# Nanobody design against a TFIIEalpha/SarR/Rpc3 HTH domain-containing protein

Target, a TFIIEalpha/SarR/Rpc3 HTH domain-containing protein: MNTYNEKEIIHYPNLRTMLMVEKILRDADKMIDREELKRRLPTKVMHQTLNLILKYLEEKGMIIDSHKGILWIYNPSPKLKKAIENAREI

Starting nanobody, numbered sequentially along the chain: QVQLVESGGGLVQAGDSLRLSCAASGRTDSLWYMGWFRQAPGKERERVASIELDDGSTDYADSVKGRFTISRDNAKRTLYLQMNTLKPEDTAVYYCAAVDDDQRPYWGQGTQVTVSS

A model of the two together, with the target as the first chain:
């Protein structure tokens, strides 16, 4: 997953922290910035750790990390989503 | 409502180039983000390249930096992905995505790119 150009990162985020960040962004239902994300986390997360989590989520196409903020964009499958929408219209 | 339609995919050999297009239609004047994503069989989707439409800022996955270029034609509301020096690892369905002012994401149906050795 990680690129070769980055040094091997010795401070991997734990799964609990990753799931908390993911849940906050998914549940936000709107764009939020890093300061708001930090405020919603139940524990303090180091800046480097948060950046790694956000980079991972962005690389997986789950979020947009932009100058406007962080936005959840994931859906499980564009084909499945379209199939469900078409079936509902029938 | 925004519709996105990808085109330009195909079968090519390693080392070849392809240019993908994503035509956006509907209420496109509110879009602020567009991007290319890909998903290979049995793999998770990944971001390939993105552009923020207000200032033109671009970003690329490390695996494609220096080989792929994202660009757009504002007059036609078309997003492009120029893919040079293609590798078998680039084989995937490529999807266009966009986000509007209401933070609603839109996805295209995808275009297949297959790179043979």
């Amino acid at each position: 997953m990680n690129t070769y150009n980055e040094k091997e990162i010795i401070h991997y985020p734990n799964l609990r922290t990753m799931l908390m960040v993911e849940k906050i962004l998914r549940d936000a239902d709107k764009m939020i910035d890093r300061e708001e994300l930090k405020r919603r986390l139940p524990t303090k997360v180091m800046h480097q750790t948060l950046n790694l989590i956000l980079k991972y989520l962005e690389e997986k196409g789950m979020i947009i990390d932009s100058h406007k903020g962080i936005l959840w964009i994931y859906n499980p499958s564009p084909k499945l989503k379209k199939a469900i929408e078409n079936a509902r219209e029938i | 409502q925004v519709q996105l339609v990808e085109s330009g995919g195909g079968l090519v050999q390693a080392g070849d180039s392809l240019r993908l297009s994503c035509a956006a239609s509907g209420r496109t004047d509110s879009l602020w983000y567009m991007g290319w994503f890909r998903q290979a069989p049995g793999k998770e989707r990944e971001r390939v390249a993105s552009i923020e439409l207000d200032d033109g800022s671009t970003d690329y996955a490390d695996s494609v930096k220096g080989r792929f270029t994202i660009s757009r034609d504002n007059a036609k509301r078309t997003l492009y992905l120029q893919m040079n020096t293609l590798k078998p690892e680039d084989t995937a369905v490529y999807y266009c995505a966009a986000v509007d002012d209401d933070q609603r994401p839109y996805w295209g149906q995808g275009t297949q790119v297959t790179v043979s050795s």

All structures and effects on binding described here are computed predictions, not laboratory measurements.

## CDR3 near target M31 and L71

Trial 1 makes D102S and Q103N in the binder's CDR3. D102 has no stable contact with the target, while Q103 lies against target M31 and L71. With these mutations, the binder likely ranks alongside the starting design, which remains the baseline. N103 keeps both contacts and S102 makes none, so the shorter amide seems adequate, although binder V99 loses touch with target I64.

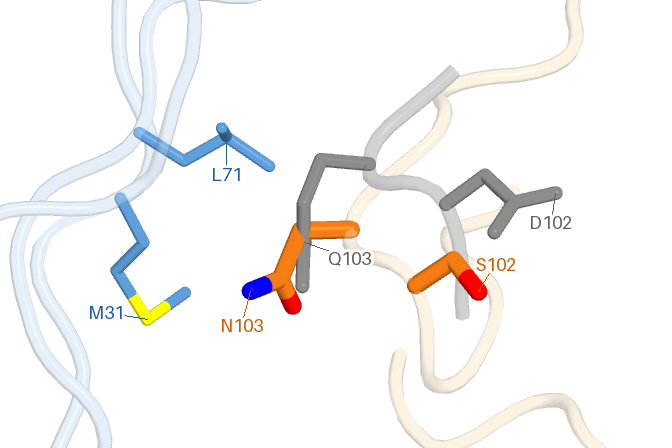
Q103N and D102S near target M31 and L71, with old side chains gray, new ones orange and target residues blue. Throughout, dashed lines are the polar contacts of just the one model drawn; the discussion ignores those that don't recur across predictions.

## CDR1 and CDR2 around target S66, H67 and K68

Trial 2 combines W32K in CDR1 with E52I in CDR2. W32 rests on target M31, S66 and K68, while E52 touches target S66 and H67 and hydrogen-bonds to the histidine. Against the baseline, the pair likely loses heavily on binding. No reliable pose emerges. Replacing a broad ring with a positive charge beside target K68 could be costly, but either mutation may be responsible.

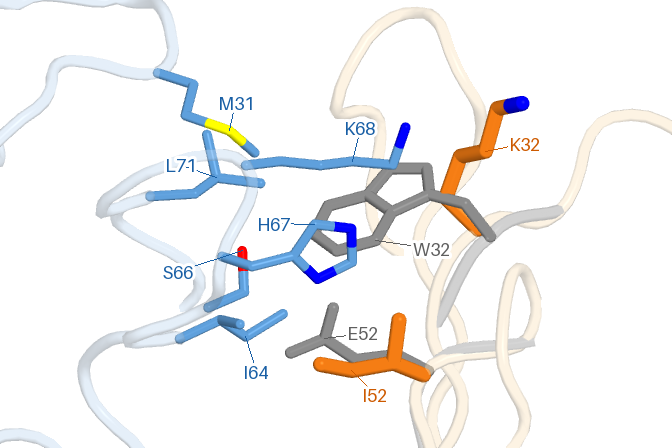
W32K and E52I laid onto the earlier pose, with target M31, S66, H67 and K68.

Trial 3 pairs W32K with D54S. The CDR2 residue D54 hydrogen-bonds to target H67 and forms a salt bridge with target K68. Compared with the baseline, this variant's predicted binding is judged far worse. Its placement is again uncertain. Plausibly, target K68 suffers from losing both its aromatic neighbor and its counter-charge.

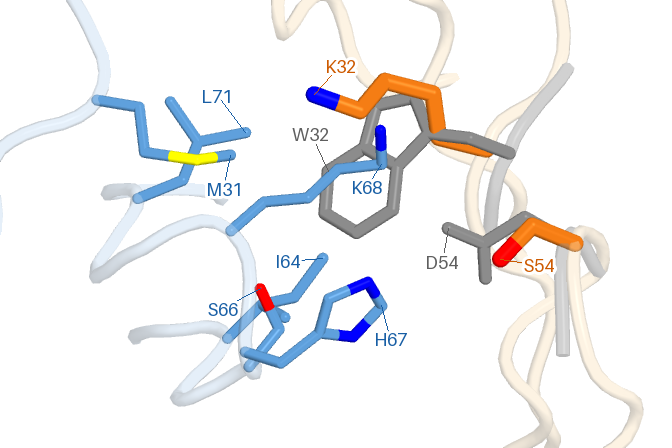
W32K and D54S laid onto the earlier pose, with target M31, S66, H67 and K68.

Trial 4 makes E52A and D54I, replacing both acids that hydrogen-bond to target H67. The binder is expected to bind much less tightly than the baseline. There is no dependable pose to inspect, but neither new side chain can hydrogen-bond or pair with a lysine, and W32 alone evidently does not compensate.

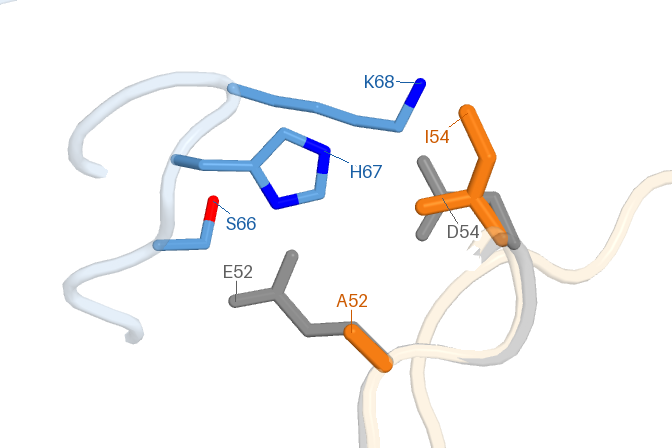
E52A and D54I laid onto the earlier pose, beside target S66, H67 and K68.

Trial 5 couples E52A with D59Y. Besides taking E52 off target S66 and H67, this replaces a CDR2 aspartate that sits near the like charge of target E58. The binder likely ranks below the baseline, and its position is unresolved. Any relief of repulsion may be outweighed by trimming residue 52, though tyrosine could also fit poorly.

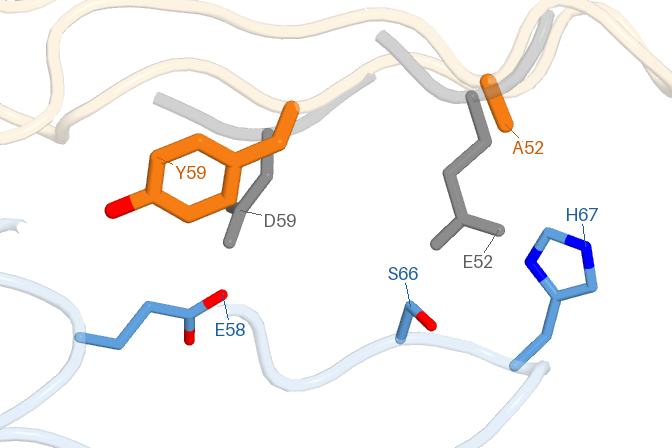
E52A and D59Y with target E58, S66 and H67.

Trial 6 makes E52D and D54W, shortening one partner of target H67 and replacing the other, which also pairs with target K68. Against the baseline, the variant likely loses by a wide margin. It finds no convincing pose. Keeping an acid at 52 is not enough here, perhaps because it has less reach or because the salt bridge from 54 is gone.

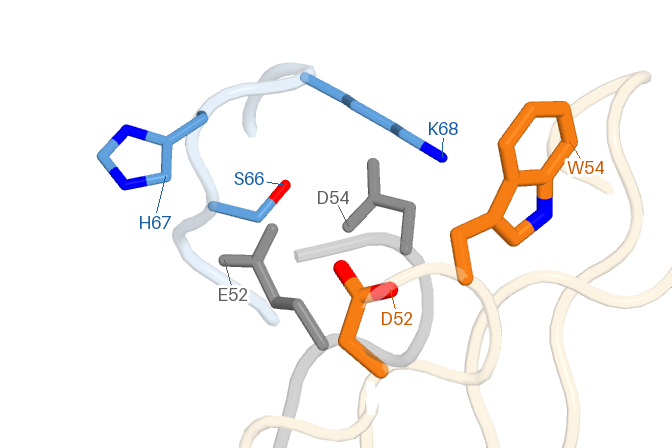
E52D and D54W beside target S66, H67 and K68.

Trial 7 introduces D55E in CDR2 and Y106W in CDR3. D55 only grazes target H67, and Y106 has no persistent target contact. This variant's predicted binding is judged better, and it becomes the baseline. E55 now lies against target H67 and hydrogen-bonds to it, while W106 still makes no steady contact. The longer reach of glutamate is a plausible explanation, but an indirect effect of W106 cannot be excluded.

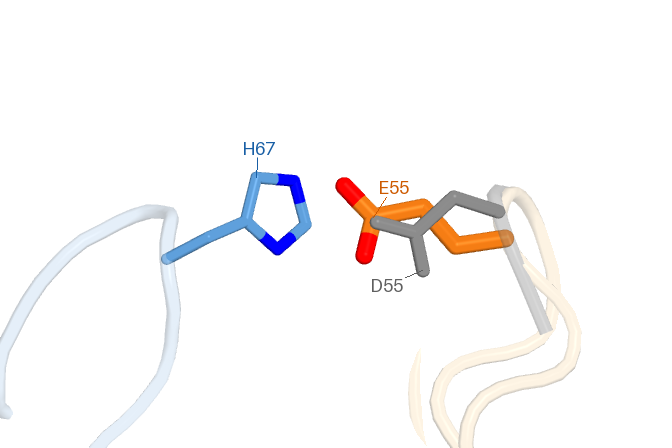
D55E beside target H67.

## CDR3 at target I73

Trial 8 makes P105D, changing a CDR3 proline that sits on target I73. The binder is expected to bind less tightly than the baseline. D105 still touches the isoleucine, but the pose shifts. Binder R45 gains hydrogen bonds to the backbone of target G61 and I73, while binder W107 loses its hold on target I73 and N75. A carboxylate is probably a poor match for this nonpolar surface.

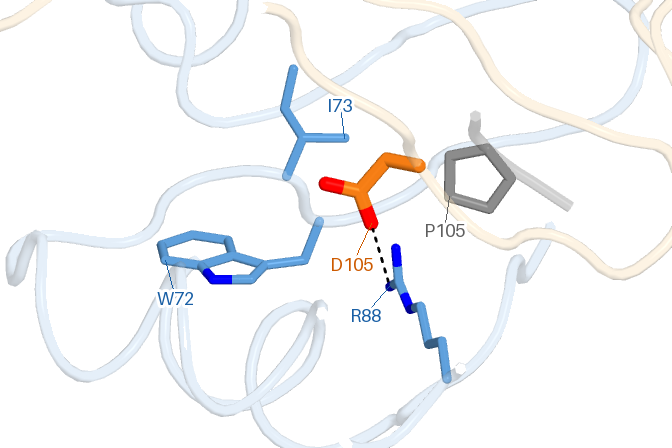
P105D with target W72, I73 and R88.

## Single positions facing target H67 and K68

Trial 9 tests D54W alone, replacing the aspartate that pairs with target K68. The binder likely ranks far below the baseline. No pose can be trusted, but this mutation is clearly enough to cause the predicted drop. The lost salt bridge, the added bulk or both could explain it.

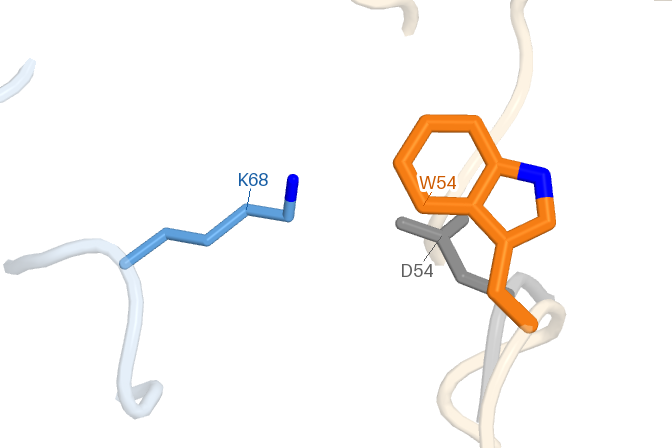
D54W beside target K68.

Trial 10 makes W32V, at the tryptophan spanning target M31, S66 and K68. Against the baseline, it likely loses badly on binding, and the complex is poorly defined. Valine is nonpolar but presumably too small to cover these residues, which suggests that the ring's area matters.

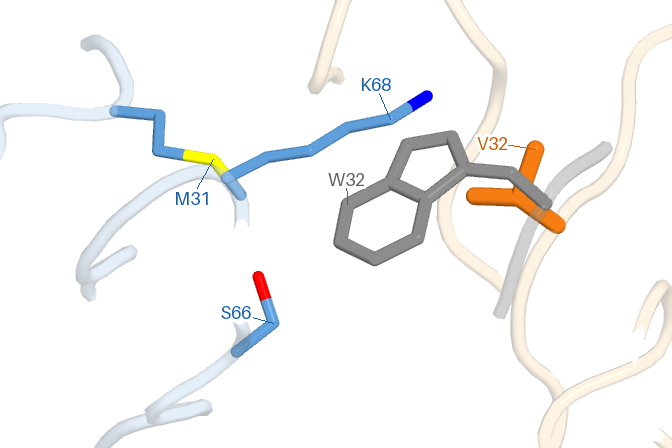
W32V with target M31, S66 and K68.

Trial 11 makes E52G, removing a side chain that hydrogen-bonds to target H67. Its predicted binding is judged worse than the baseline's. G52 makes no lasting contact, and binder E55 also loses its hydrogen bond and packing with target H67. Residue 52 may therefore help hold its CDR2 neighbors in place, with glycine leaving the loop too flexible.

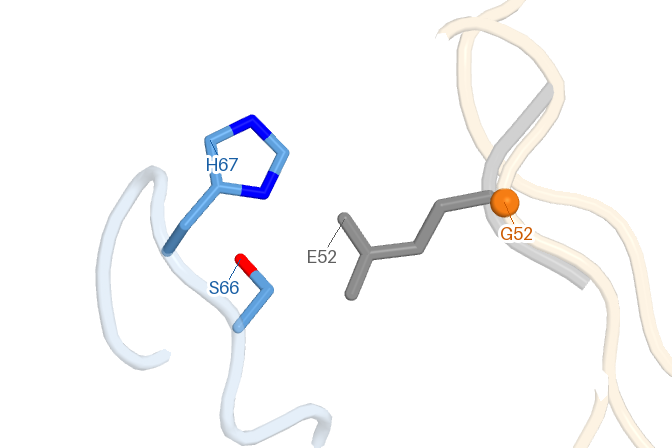
E52G beside target S66 and H67.

## CDR2 from target E58 to H67

Trial 12 makes D59K, reversing the binder charge that sits close to E58 on a target helix. The binder is expected to bind more tightly, and this becomes the baseline. K59 lies along target E58, forms a salt bridge with it and hydrogen-bonds to the backbone of target D65. Binder R47 also pairs with target E58. Turning repulsion into attraction probably explains the gain, even though binder D62 now sits near the like charge of target E59.

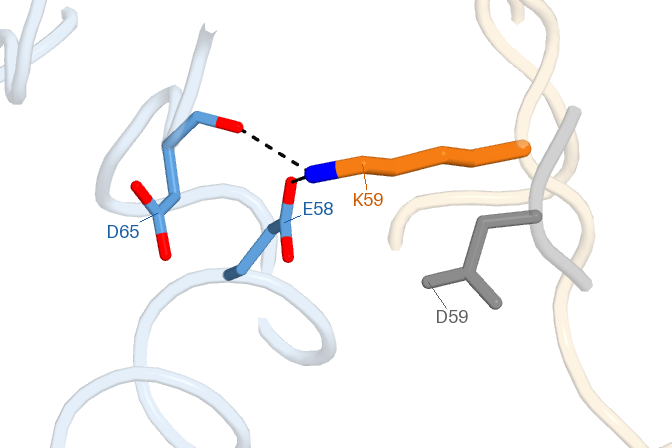
D59K with target E58 and D65.

Trial 13 combines E55N and K59M. E55 rests on target H67, and K59 engages target E58 and the D65 backbone. The binder likely ranks far below the baseline. N55 hardly reaches the histidine, and M59 only brushes the glutamate. Methionine has roughly lysine's length without its charged amine, which would explain the missing polar contacts, although the shorter residue at 55 may share the cost.

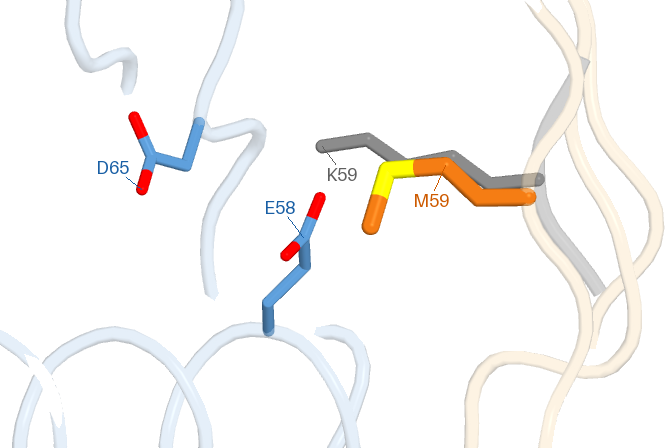
K59M with target E58 and D65.

Trial 14 makes E52F and E55I. Both glutamates lie against target H67, and E52 also hydrogen-bonds to it and touches target S66. Against the baseline, the pair likely wins on binding, and it becomes the new baseline. F52 covers target I64 as well as S66 and H67, I55 stays against H67, and binder D54 gains a hydrogen bond to that histidine. Binder R47 gives up its salt bridge to target E58, and Q103 loses contacts at target K30 and M31. Broader nonpolar packing apparently outweighs the lost polar contacts, though the two mutations' shares are unknown.

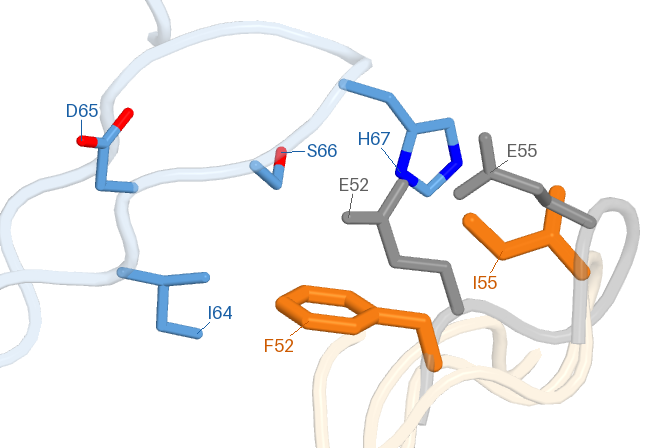
E52F and E55I with target I64, D65, S66 and H67.

## The binder's rings over target M31 and I64 to K68

Trial 15 pairs W32S with Q103I. W32 now covers target M31, S66, H67 and K68, while Q103 touches target M31 and L71. Predicted binding is judged far worse than the baseline's. S32 makes no steady contact, I103 just skims target L71, and binder F52 comes away from target H67. Losing the tryptophan could be sufficient, given W32V, but Q103I may contribute.

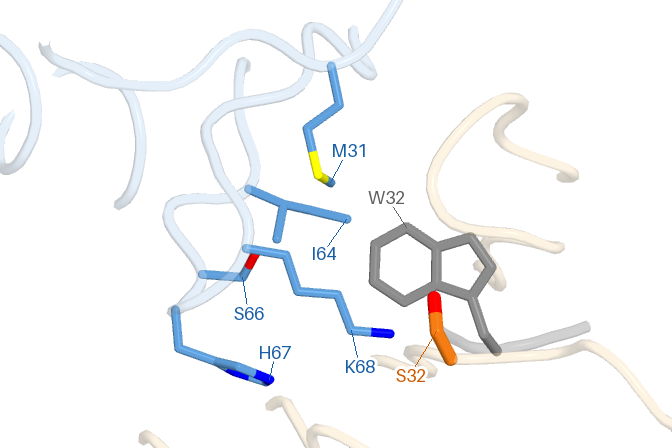
W32S with target M31, I64, S66, H67 and K68.

Trial 16 makes W32D alone, putting an acid where the ring lies over target M31, S66, H67 and K68. The binder is expected to bind much less tightly than the baseline. D32 does form a salt bridge with target K68, but the ring's packing is gone and binder F52 again leaves target H67. One charge pair seems unable to replace a large surface that may also support CDR2.

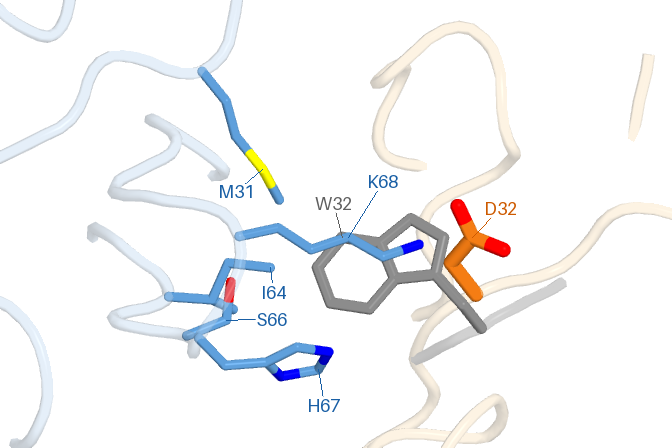
W32D with target M31, I64, S66, H67 and K68.

Trial 17 makes F52I, exchanging the ring on target I64, S66 and H67 for a branched side chain. The binder likely ranks below the baseline. I52 scarcely touches target H67, binder I55 loses that residue, and binder D54 loses both its hydrogen bond and its salt bridge. Being nonpolar is apparently not enough at 52. As with glycine, neighboring contacts fail too, suggesting that this side chain's reach helps seat the loop.

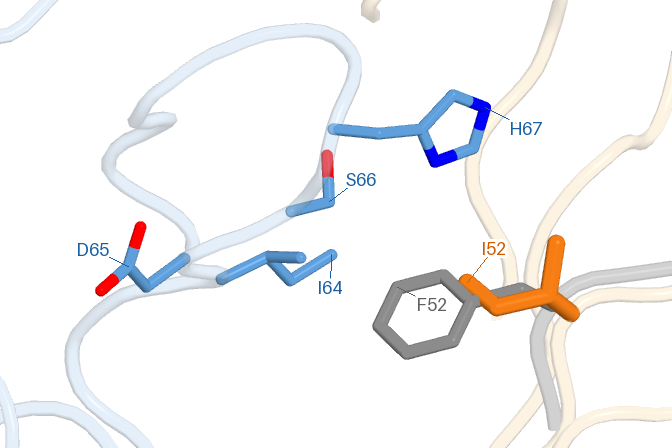
F52I with target I64, D65, S66 and H67.

## CDR3 and the loop at target I73

Trial 18 makes P105L, at the proline resting on target I73. It likely ties with the baseline on binding, so proline stays. L105 keeps the contact. Elsewhere, binder D62 gains a salt bridge to target K55, and binder Q103 trades packing on target L71 for a hydrogen bond to the target M31 backbone. Taken with P105D, this suggests that nonpolar character matters more here than proline's rigidity.

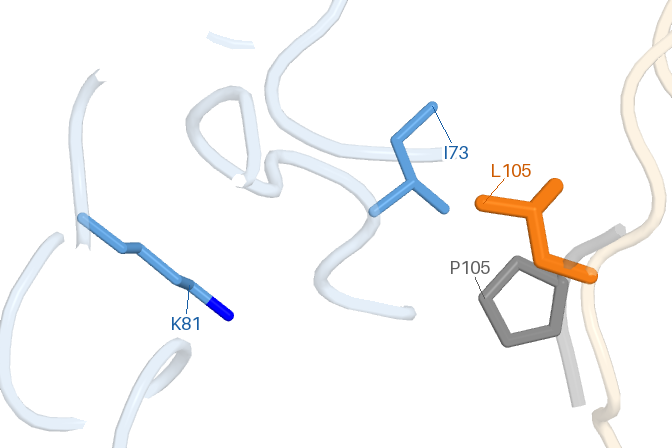
P105L with target I73 and K81.

## What the target wants from a binder

The best design overall comes from trial 14 and differs from the start by E52F, D55I, D59K and Y106W. It is predicted to bind far better than the starting nanobody, with a confidently modelled interface.

Final sequence: QVQLVESGGGLVQAGDSLRLSCAASGRTDSLWYMGWFRQAPGKERERVASIFLDIGSTKYADSVKGRFTISRDNAKRTLYLQMNTLKPEDTAVYYCAAVDDDQRPWWGQGTQVTVSS

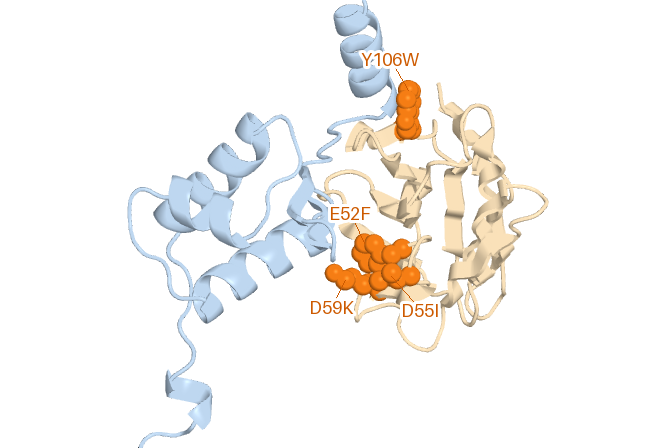
The final complex, with the target pale blue, the binder pale orange and the side chains that differ from the start as orange spheres.

The predictions favor broad aromatic cover over the target's I64 to K68 stretch. Binder W32 spans target M31, S66, H67 and K68, and every variant replacing it fares far worse. At binder 52, phenylalanine is preferred to isoleucine and glutamate to glycine, so a side chain with reach appears necessary. Isoleucine at 55 suits target H67 when paired with F52.

They also favor two complementary charges: binder D54 opposite target K68, and binder K59 opposite target E58.

Around this core, binder Y33 meets target I64, V99 meets target L71, and Q103 meets target M31 and L71, where asparagine also seems tolerated. Binder F37, P105 and W107 gather around target I73, and leucine serves about as well as proline at 105. W106 is carried along without a demonstrated role.

The predictions argue against shrinking the rings at binder 32 or 52, putting bulk in place of the acid at 54, and placing an acid at 59 or 105. A new salt bridge is unlikely to pay if it costs the packing of W32.